Client: The target is a bacterial protein containing a colicin E3-like ribonuclease domain. Its site is mostly loops, with a few strand residues, and mixes basic side chains with nonpolar ones.

The target sequence is: MRVTRLPVPNPSYLDSAEYLGFVHGAKRWRSQCGQRLYTWDSYHGEIEVFNKRGRHVGVLDALSGNMIKEAVKGRKIDV

The starting minibinder, 92 residues long, is: MKLTKEIKKGGKSITLSISKGSSSSDRLNFAVRLLNILKENGWKEFALPILSFMLEVEEFFGGDDYFSDIIDELEDNYDDDLTAEELRKKFQ

Structure prediction before any mutation:
Amino acid sequence: MRVTRLPVPNPSYLDSAEYLGFVHGAKRWRSQCGQRLYTWDSYHGEIEVFNKRGRHVGVLDALSGNMIKEAVKGRKIDV
Amino acid sequence: MKLTKEIKKGGKSITLSISKGSSSSDRLNFAVRLLNILKENGWKEFALPILSFMLEVEEFFGGDDYFSDIIDELEDNYDDDLTAEELRKKFQ
């Protein structure tokens, strides 16, 4: 079975974020204030949010940016 | 200038507000209030709205490293053994 990868919608909440390109093998964005990092979950079509320490904060709806899931403990990215 | 959020869930309601002109002490006190809300049994259902609001707060205060460091500490540890006393001690 092949898993369908969902693109970042156009428009999306990430439109206001600074795209950083590929960072450690995955697309990364930074919030306007610089304190948040985002990645794209193409399996669920959702935005993952990390703090500046690289710790997972939660999951945002791709369109609204509302938080829809709490942090997954231990989930992190390299900063 | 003020950021205000009313959060309602399960018949409970809280209002959170913080001013752009707030002092470092005010910001630490605000973070302690958030921690207490996140840890109390009757308010745990507010975790998603509180965490979401903390994203708004960080954008509103844009670039204040002190407040951002406090918010990071909360996000990393609110569901662990972090206490209000420990939070104050670390950032006072």
């Amino acid at each position: 079975m092949r898993v369908t990868r969902l693109p970042v919608p156009n428009p999306s909440y990430l439109d206001s974020a600074e795209y950083l390109g590929f960072v450690h093998g995955a697309k990364r964005w930074r919030s306007q204030c610089g304190q948040r990092l985002y990645t794209w979950d193409s399996y669920h079509g959702e935005i993952e949010v990390f703090n500046k320490r690289g710790r997972h904060v939660g999951v945002l709806d791709a369109l609204s940016g509302n938080m829809i899931k709490e942090a997954v403990k231990g989930r992190k990215i390299d900063v | 200038m003020k950021l205000t959020k009313e959060i309602k869930k399960g018949g409970k309601s809280i209002t959170l507000s913080i001013s752009k002109g707030s002092s470092s002490s005010d910001r630490l006190n605000f973070a302690v209030r958030l921690l207490n809300i996140l840890k109390e049994n009757g308010w745990k259902e507010f975790a998603l709205p509180i965490l979401s609001f903390m994203l708004e707060v960080e954008e509103f205060f844009g670039g204040d490293d002190y407040f951002s460091d406090i918010i990071d500490e909360l996000e990393d540890n609110y569901d662990d053994d972090l206490t209000a006393e420990e939070l104050r001690k670390k950032f006072q």

Consultant: All structures and outcomes here are computed rather than measured, so real binding may differ.

Client: What happens to affinity when E58→K is introduced into the binder?

Consultant: Predicted affinity falls. E58, on the binder's second helix, lies against target Q35 and forms a salt bridge with target R36. Lysine keeps the Q35 contact but puts a positive charge beside the arginine, probably turning attraction into repulsion. The starting design remains the running best.

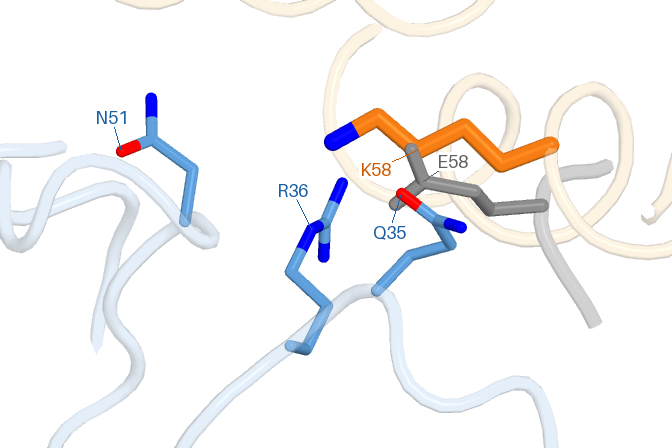
E58→K near target Q35, R36 and N51, with the old side chain gray, the new one orange and target residues blue. Here and below, any dashes link polar atoms that lie close in one sampled model; the text follows the consensus of the predictions, so the two can differ.

Client: Does E75→I render the binder less effective?

Consultant: Yes, far less effective in the prediction. E75, on the third helix, pairs with target R36, hydrogen-bonds to target N51 and rests on target V57. Isoleucine can make neither polar interaction, which may be why this design cannot be placed reliably on the target.

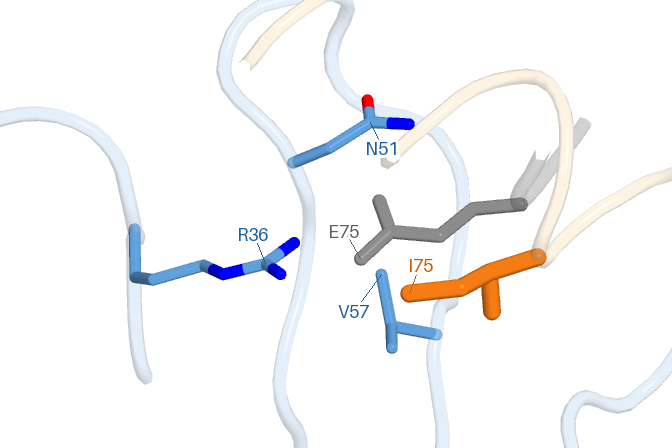
E75→I laid onto the earlier pose, with target R36, N51 and V57.

Client: Can the L55→Q design out-bind the running best?

Consultant: No, it is predicted to fall far short. L55, on the second helix, nestles against target R36 and M67. A polar amide presumably suits the methionine and the arginine's carbon stem less well, though no dependable complex emerges to show it.

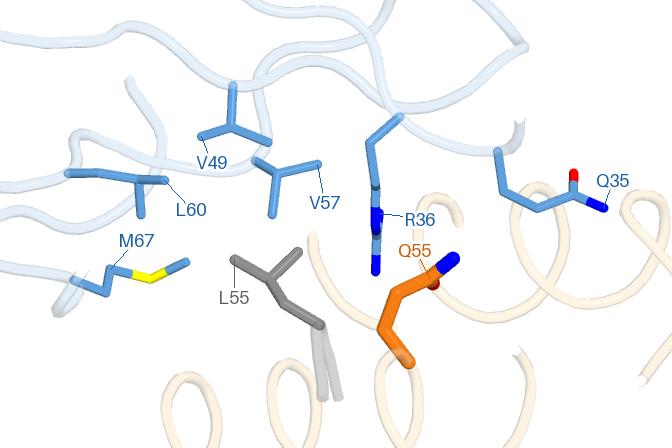
L55→Q laid onto the earlier pose, with target residues including R36, V57 and M67.

Client: Is E73→F a stronger binder, a weaker binder or no change?

Consultant: A much weaker binder, as modelled. E73, on the third helix, forms a salt bridge with target R53. Phenylalanine removes that charge and may leave a greasy ring exposed, but its contacts are too uncertain to describe.

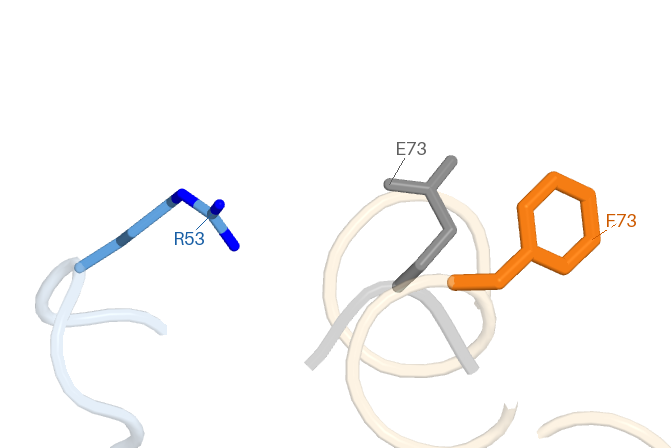
E73→F beside target R53.

Client: Is S68→P an upgrade?

Consultant: No, a large predicted downgrade. S68, on the third helix, hydrogen-bonds to target Q35 and K52, reaching the latter through its backbone too. Proline has neither a hydroxyl nor a backbone amide hydrogen, so it could disrupt both these bonds and the helix. No clear binding arrangement remains.

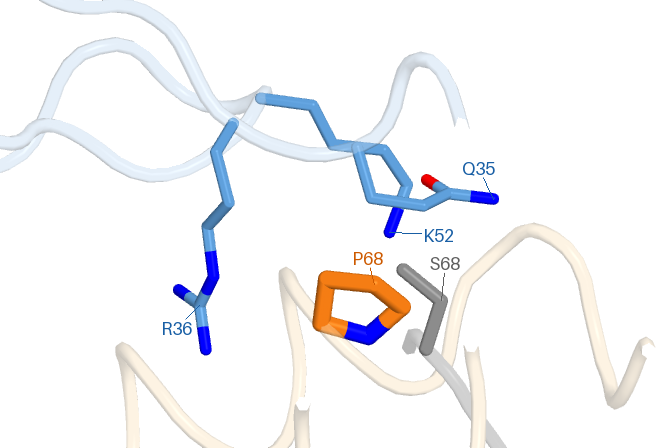
S68→P laid onto the earlier pose, with target Q35, R36 and K52.

Client: How does affinity respond to L48→P?

Consultant: It is expected to fall sharply. L48, on the second helix, lies along the target loop from M67 to E70. Proline probably covers less of that stretch and distorts the helix, and the binder's position becomes uncertain.

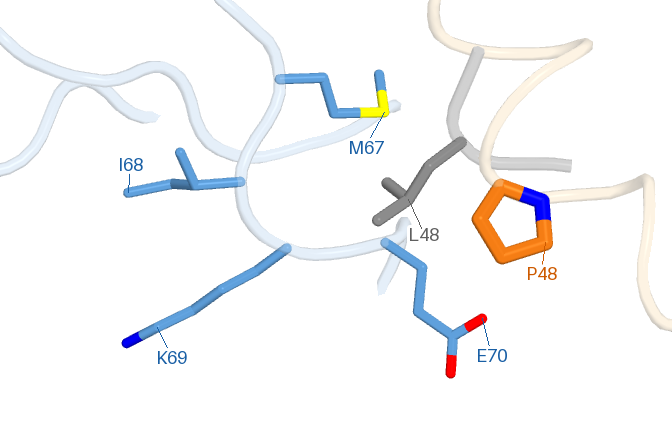
L48→P beside target M67, I68, K69 and E70.

Client: Does A47→S make the binder less effective?

Consultant: No, it is predicted to be more effective. A47, on the second helix, only grazes target E70, whereas serine's hydroxyl hydrogen-bonds to it, a plausible gain for little added bulk. The backbone of binder G62 also picks up a hydrogen bond to target Q35. This design becomes the running best.

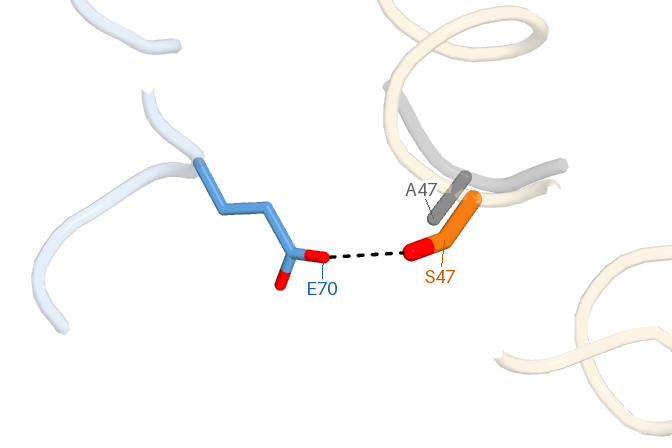
A47→S beside target E70.

Client: Can L55→D out-bind that running best?

Consultant: No, its computed binding falls far short, with no trustworthy placement. Aspartate might seem a partner for target R36, but leucine's contact with R36 and M67 is a matter of packing. As with glutamine, losing nonpolar surface is the likely cost.

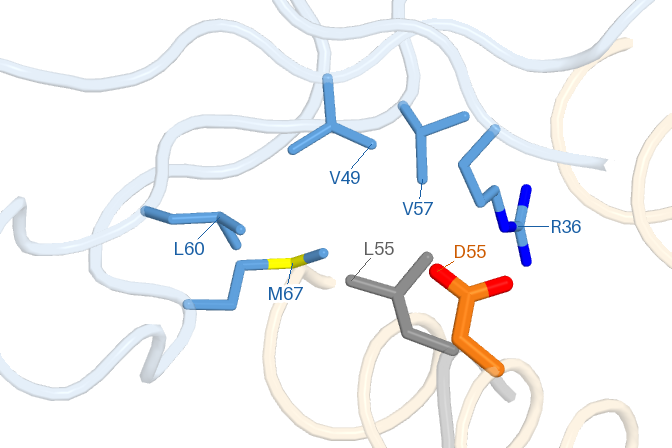
L55→D laid onto the earlier pose, with target residues including R36, L60 and M67.

Client: Where does L48→E belong: stronger, weaker or unchanged?

Consultant: Much weaker, by prediction. Glutamate still touches target M67 and E70 but gives up I68 and K69, and its charge probably sits poorly near E70. Despite some new packing elsewhere, binder S47 and G62 lose their hydrogen bonds to the target, and binder L51 loses target M67.

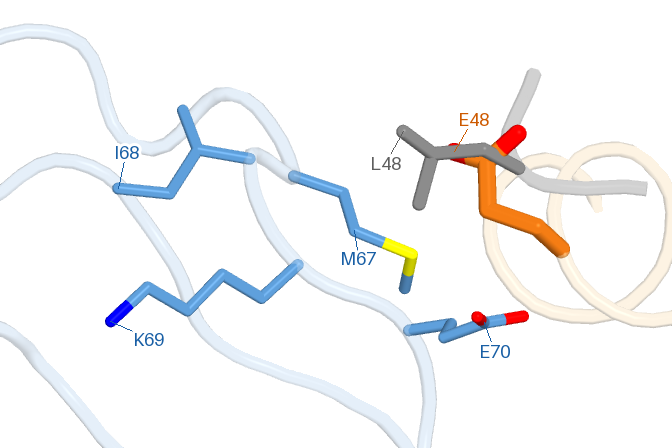
L48→E beside target M67, I68, K69 and E70.

Client: Would Y78→R be an upgrade?

Consultant: Yes, a large predicted upgrade. Y78, in the loop after the third helix, hardly reaches target E70. Arginine lies against it and forms a salt bridge, so charge pairing likely helps. Among other shifts, binder S52 gains a hydrogen bond to the backbone of target M67 and binder E58 meets target C33, while binder L55 leaves M67. The running best now carries A47→S + Y78→R.

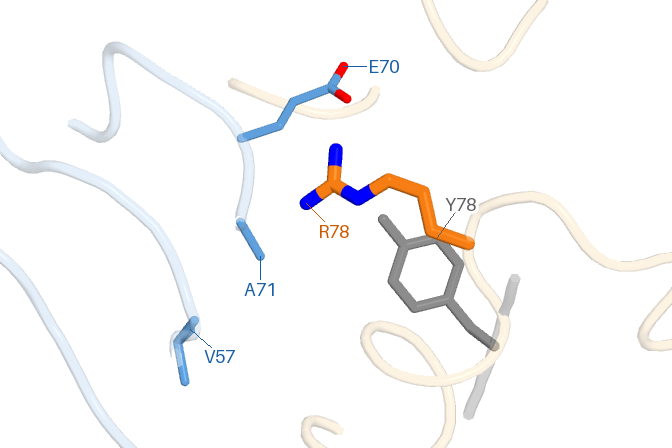
Y78→R with target V57, E70 and A71.

Client: What happens to affinity with S52→Q?

Consultant: Modelled affinity falls. At this second-helix position, glutamine keeps serine's bond to the target M67 backbone and also touches target N66. Other contacts shift both ways, and salt bridges from binder D72 to target R36 and from binder D76 to target R55 disappear. The longer side chain may nudge the binder out of register.

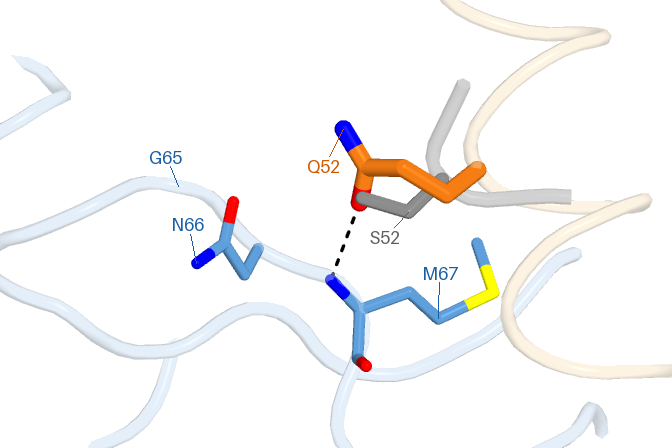
S52→Q beside target G65, N66 and M67.

Client: Does S17→T leave the binder less effective?

Consultant: Yes, far less effective, as computed. Position 17 is on the binder's second strand, and neither residue makes steady contact with the target. Some interface contacts change, including the loss of binder S52's hold on target M67, but nothing local explains the drop.

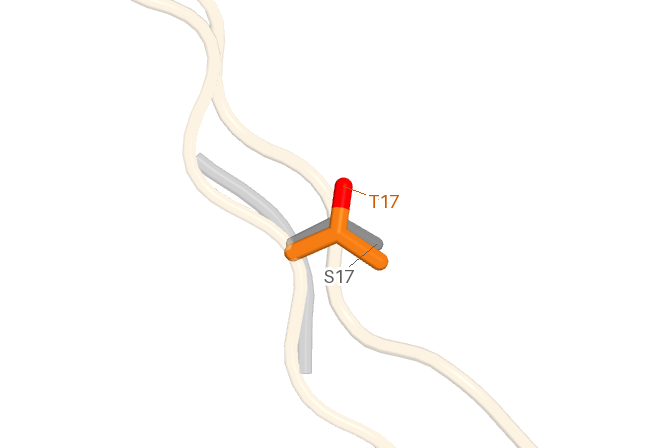
S17→T with the old binder laid onto the new pose and no target residue close enough to draw.

Client: Can the I71→K design out-bind the running best?

Consultant: No, it is expected to fall far short. I71, on the third helix, just brushes target R36. Lysine brings a like charge close to that arginine, and repulsion probably outweighs a new hydrogen bond from binder R78 to the backbone of target A71.

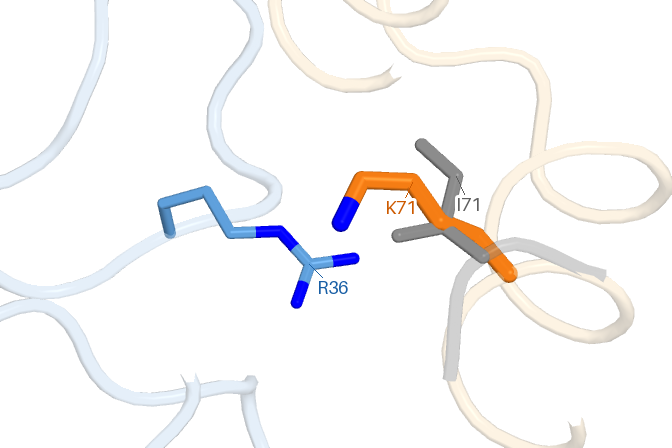
I71→K beside target R36.

Client: Sort E75→I, made on the current running best: stronger, weaker or no change?

Consultant: A much stronger binder in the prediction. Here E75 only rests on target V57, without its original bonds to target R36 and N51, and binder D72 pairs with R36. Isoleucine keeps the V57 contact with a nonpolar surface better matched to valine. Binder D72 gains a hydrogen bond to target N51, binder R78 gains one to the target A71 backbone, and binder E59 meets target Q32.

The same replacement hurts the starting design, plausibly because glutamate still has polar work to do there. This time it joins the running best.

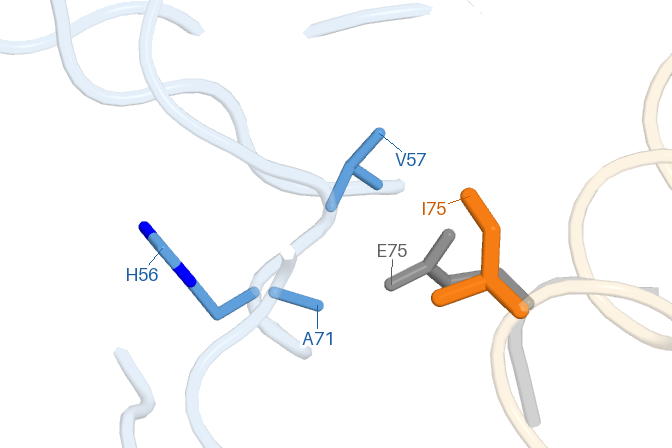
E75→I with target H56, V57 and A71.

Client: Is E58→I an upgrade?

Consultant: No, a steep predicted downgrade. Binder E58 lies against target C33, Q35 and R36 and forms a salt bridge with R36. Isoleucine keeps only Q35. As with lysine here, losing the charge pair is the likely problem.

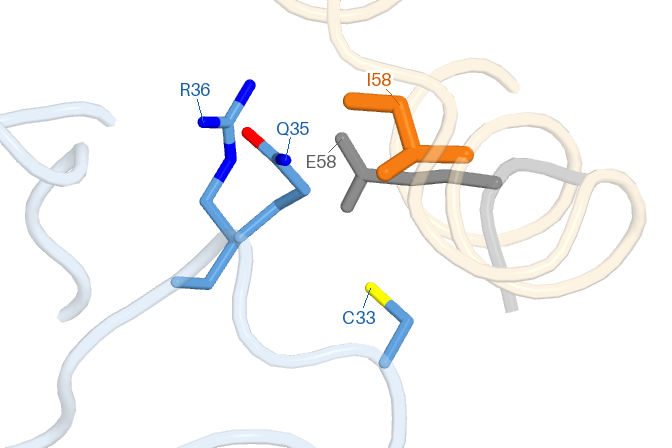
E58→I beside target C33, Q35 and R36.

Client: What does E58→W do to affinity?

Consultant: Computed affinity falls steeply. Tryptophan cannot replace glutamate's salt bridge to target R36, and its bulk may crowd the neighboring target loop. The complex is too uncertain to assign new contacts.

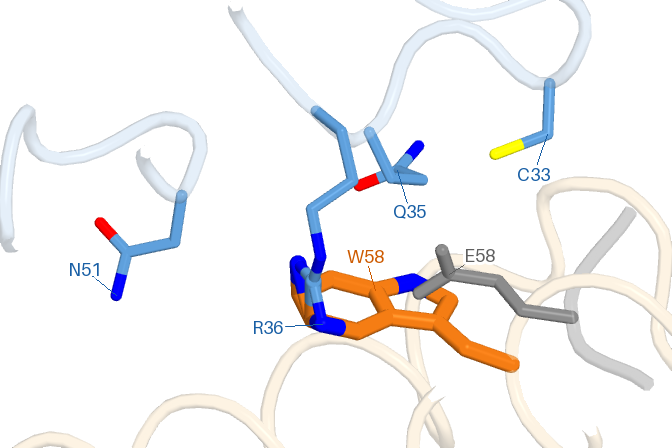
E58→W with target C33, Q35, R36 and N51.

Client: Does L55→Y render the binder less effective?

Consultant: Yes, predicted binding is far weaker. Binder L55 now leans only on target R36, while tyrosine reaches target V57 and M67 as well, and binder E59 loses target Q32. These contacts do not readily explain the drop. Perhaps the ring is too large or its hydroxyl too polar; touching more residues need not mean fitting better.

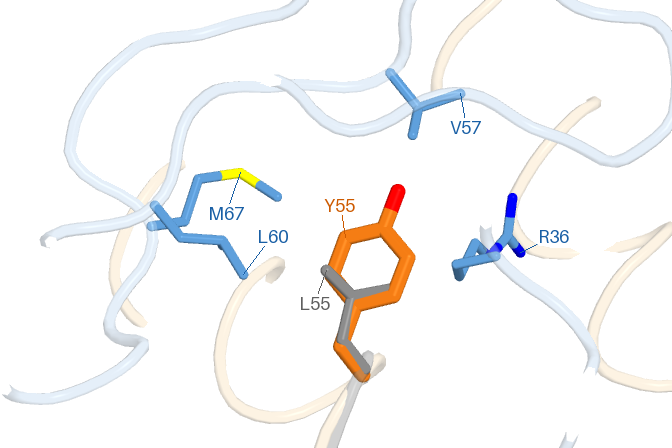
L55→Y with target R36, V57, L60 and M67.

Client: Which design comes out best overall?

Consultant: The one carrying A47→S + Y78→R + E75→I. It is predicted to bind far better than the start, and its interface is modelled with confidence.

Its sequence is: MKLTKEIKKGGKSITLSISKGSSSSDRLNFAVRLLNILKENGWKEFSLPILSFMLEVEEFFGGDDYFSDIIDELIDNRDDDLTAEELRKKFQ

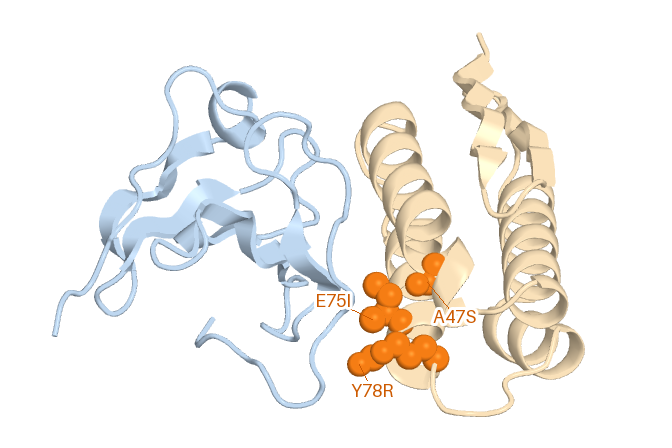
The whole final complex, with the target pale blue, the binder pale orange and side chains that differ from the start as orange spheres.

Client: What does this target want from a binder?

Consultant: The predictions favor moderately sized nonpolar side chains bordered by matched charges. Binder L48 and L51 cover target M67, and binder L55 leans on target R36. Isoleucine at binder position 75 suits target V57, apparently only once glutamate there has no polar partners.

They also favor acids facing the target's basic residues: binder E58 and D72 at target R36, D65 at target K52, D76 at target R55 and D79 at target K73. Of these, only E58 is probed by replacement. Small serines at binder positions 47, 52 and 68 supply hydrogen bonds to target E70, the M67 backbone and Q35, respectively. Arginine is favored at binder position 78, where it first pairs with target E70 but contacts target A71 and K73 in the final design.

The predictions argue against positive charge near target R36, proline in the contacting helices, glutamate at binder position 48, polar or bulky replacements for binder L55, lengthening binder S52, and giving up binder E58 or, at least in the starting design, E73. Binder S17 is also best kept, though it lies away from the interface.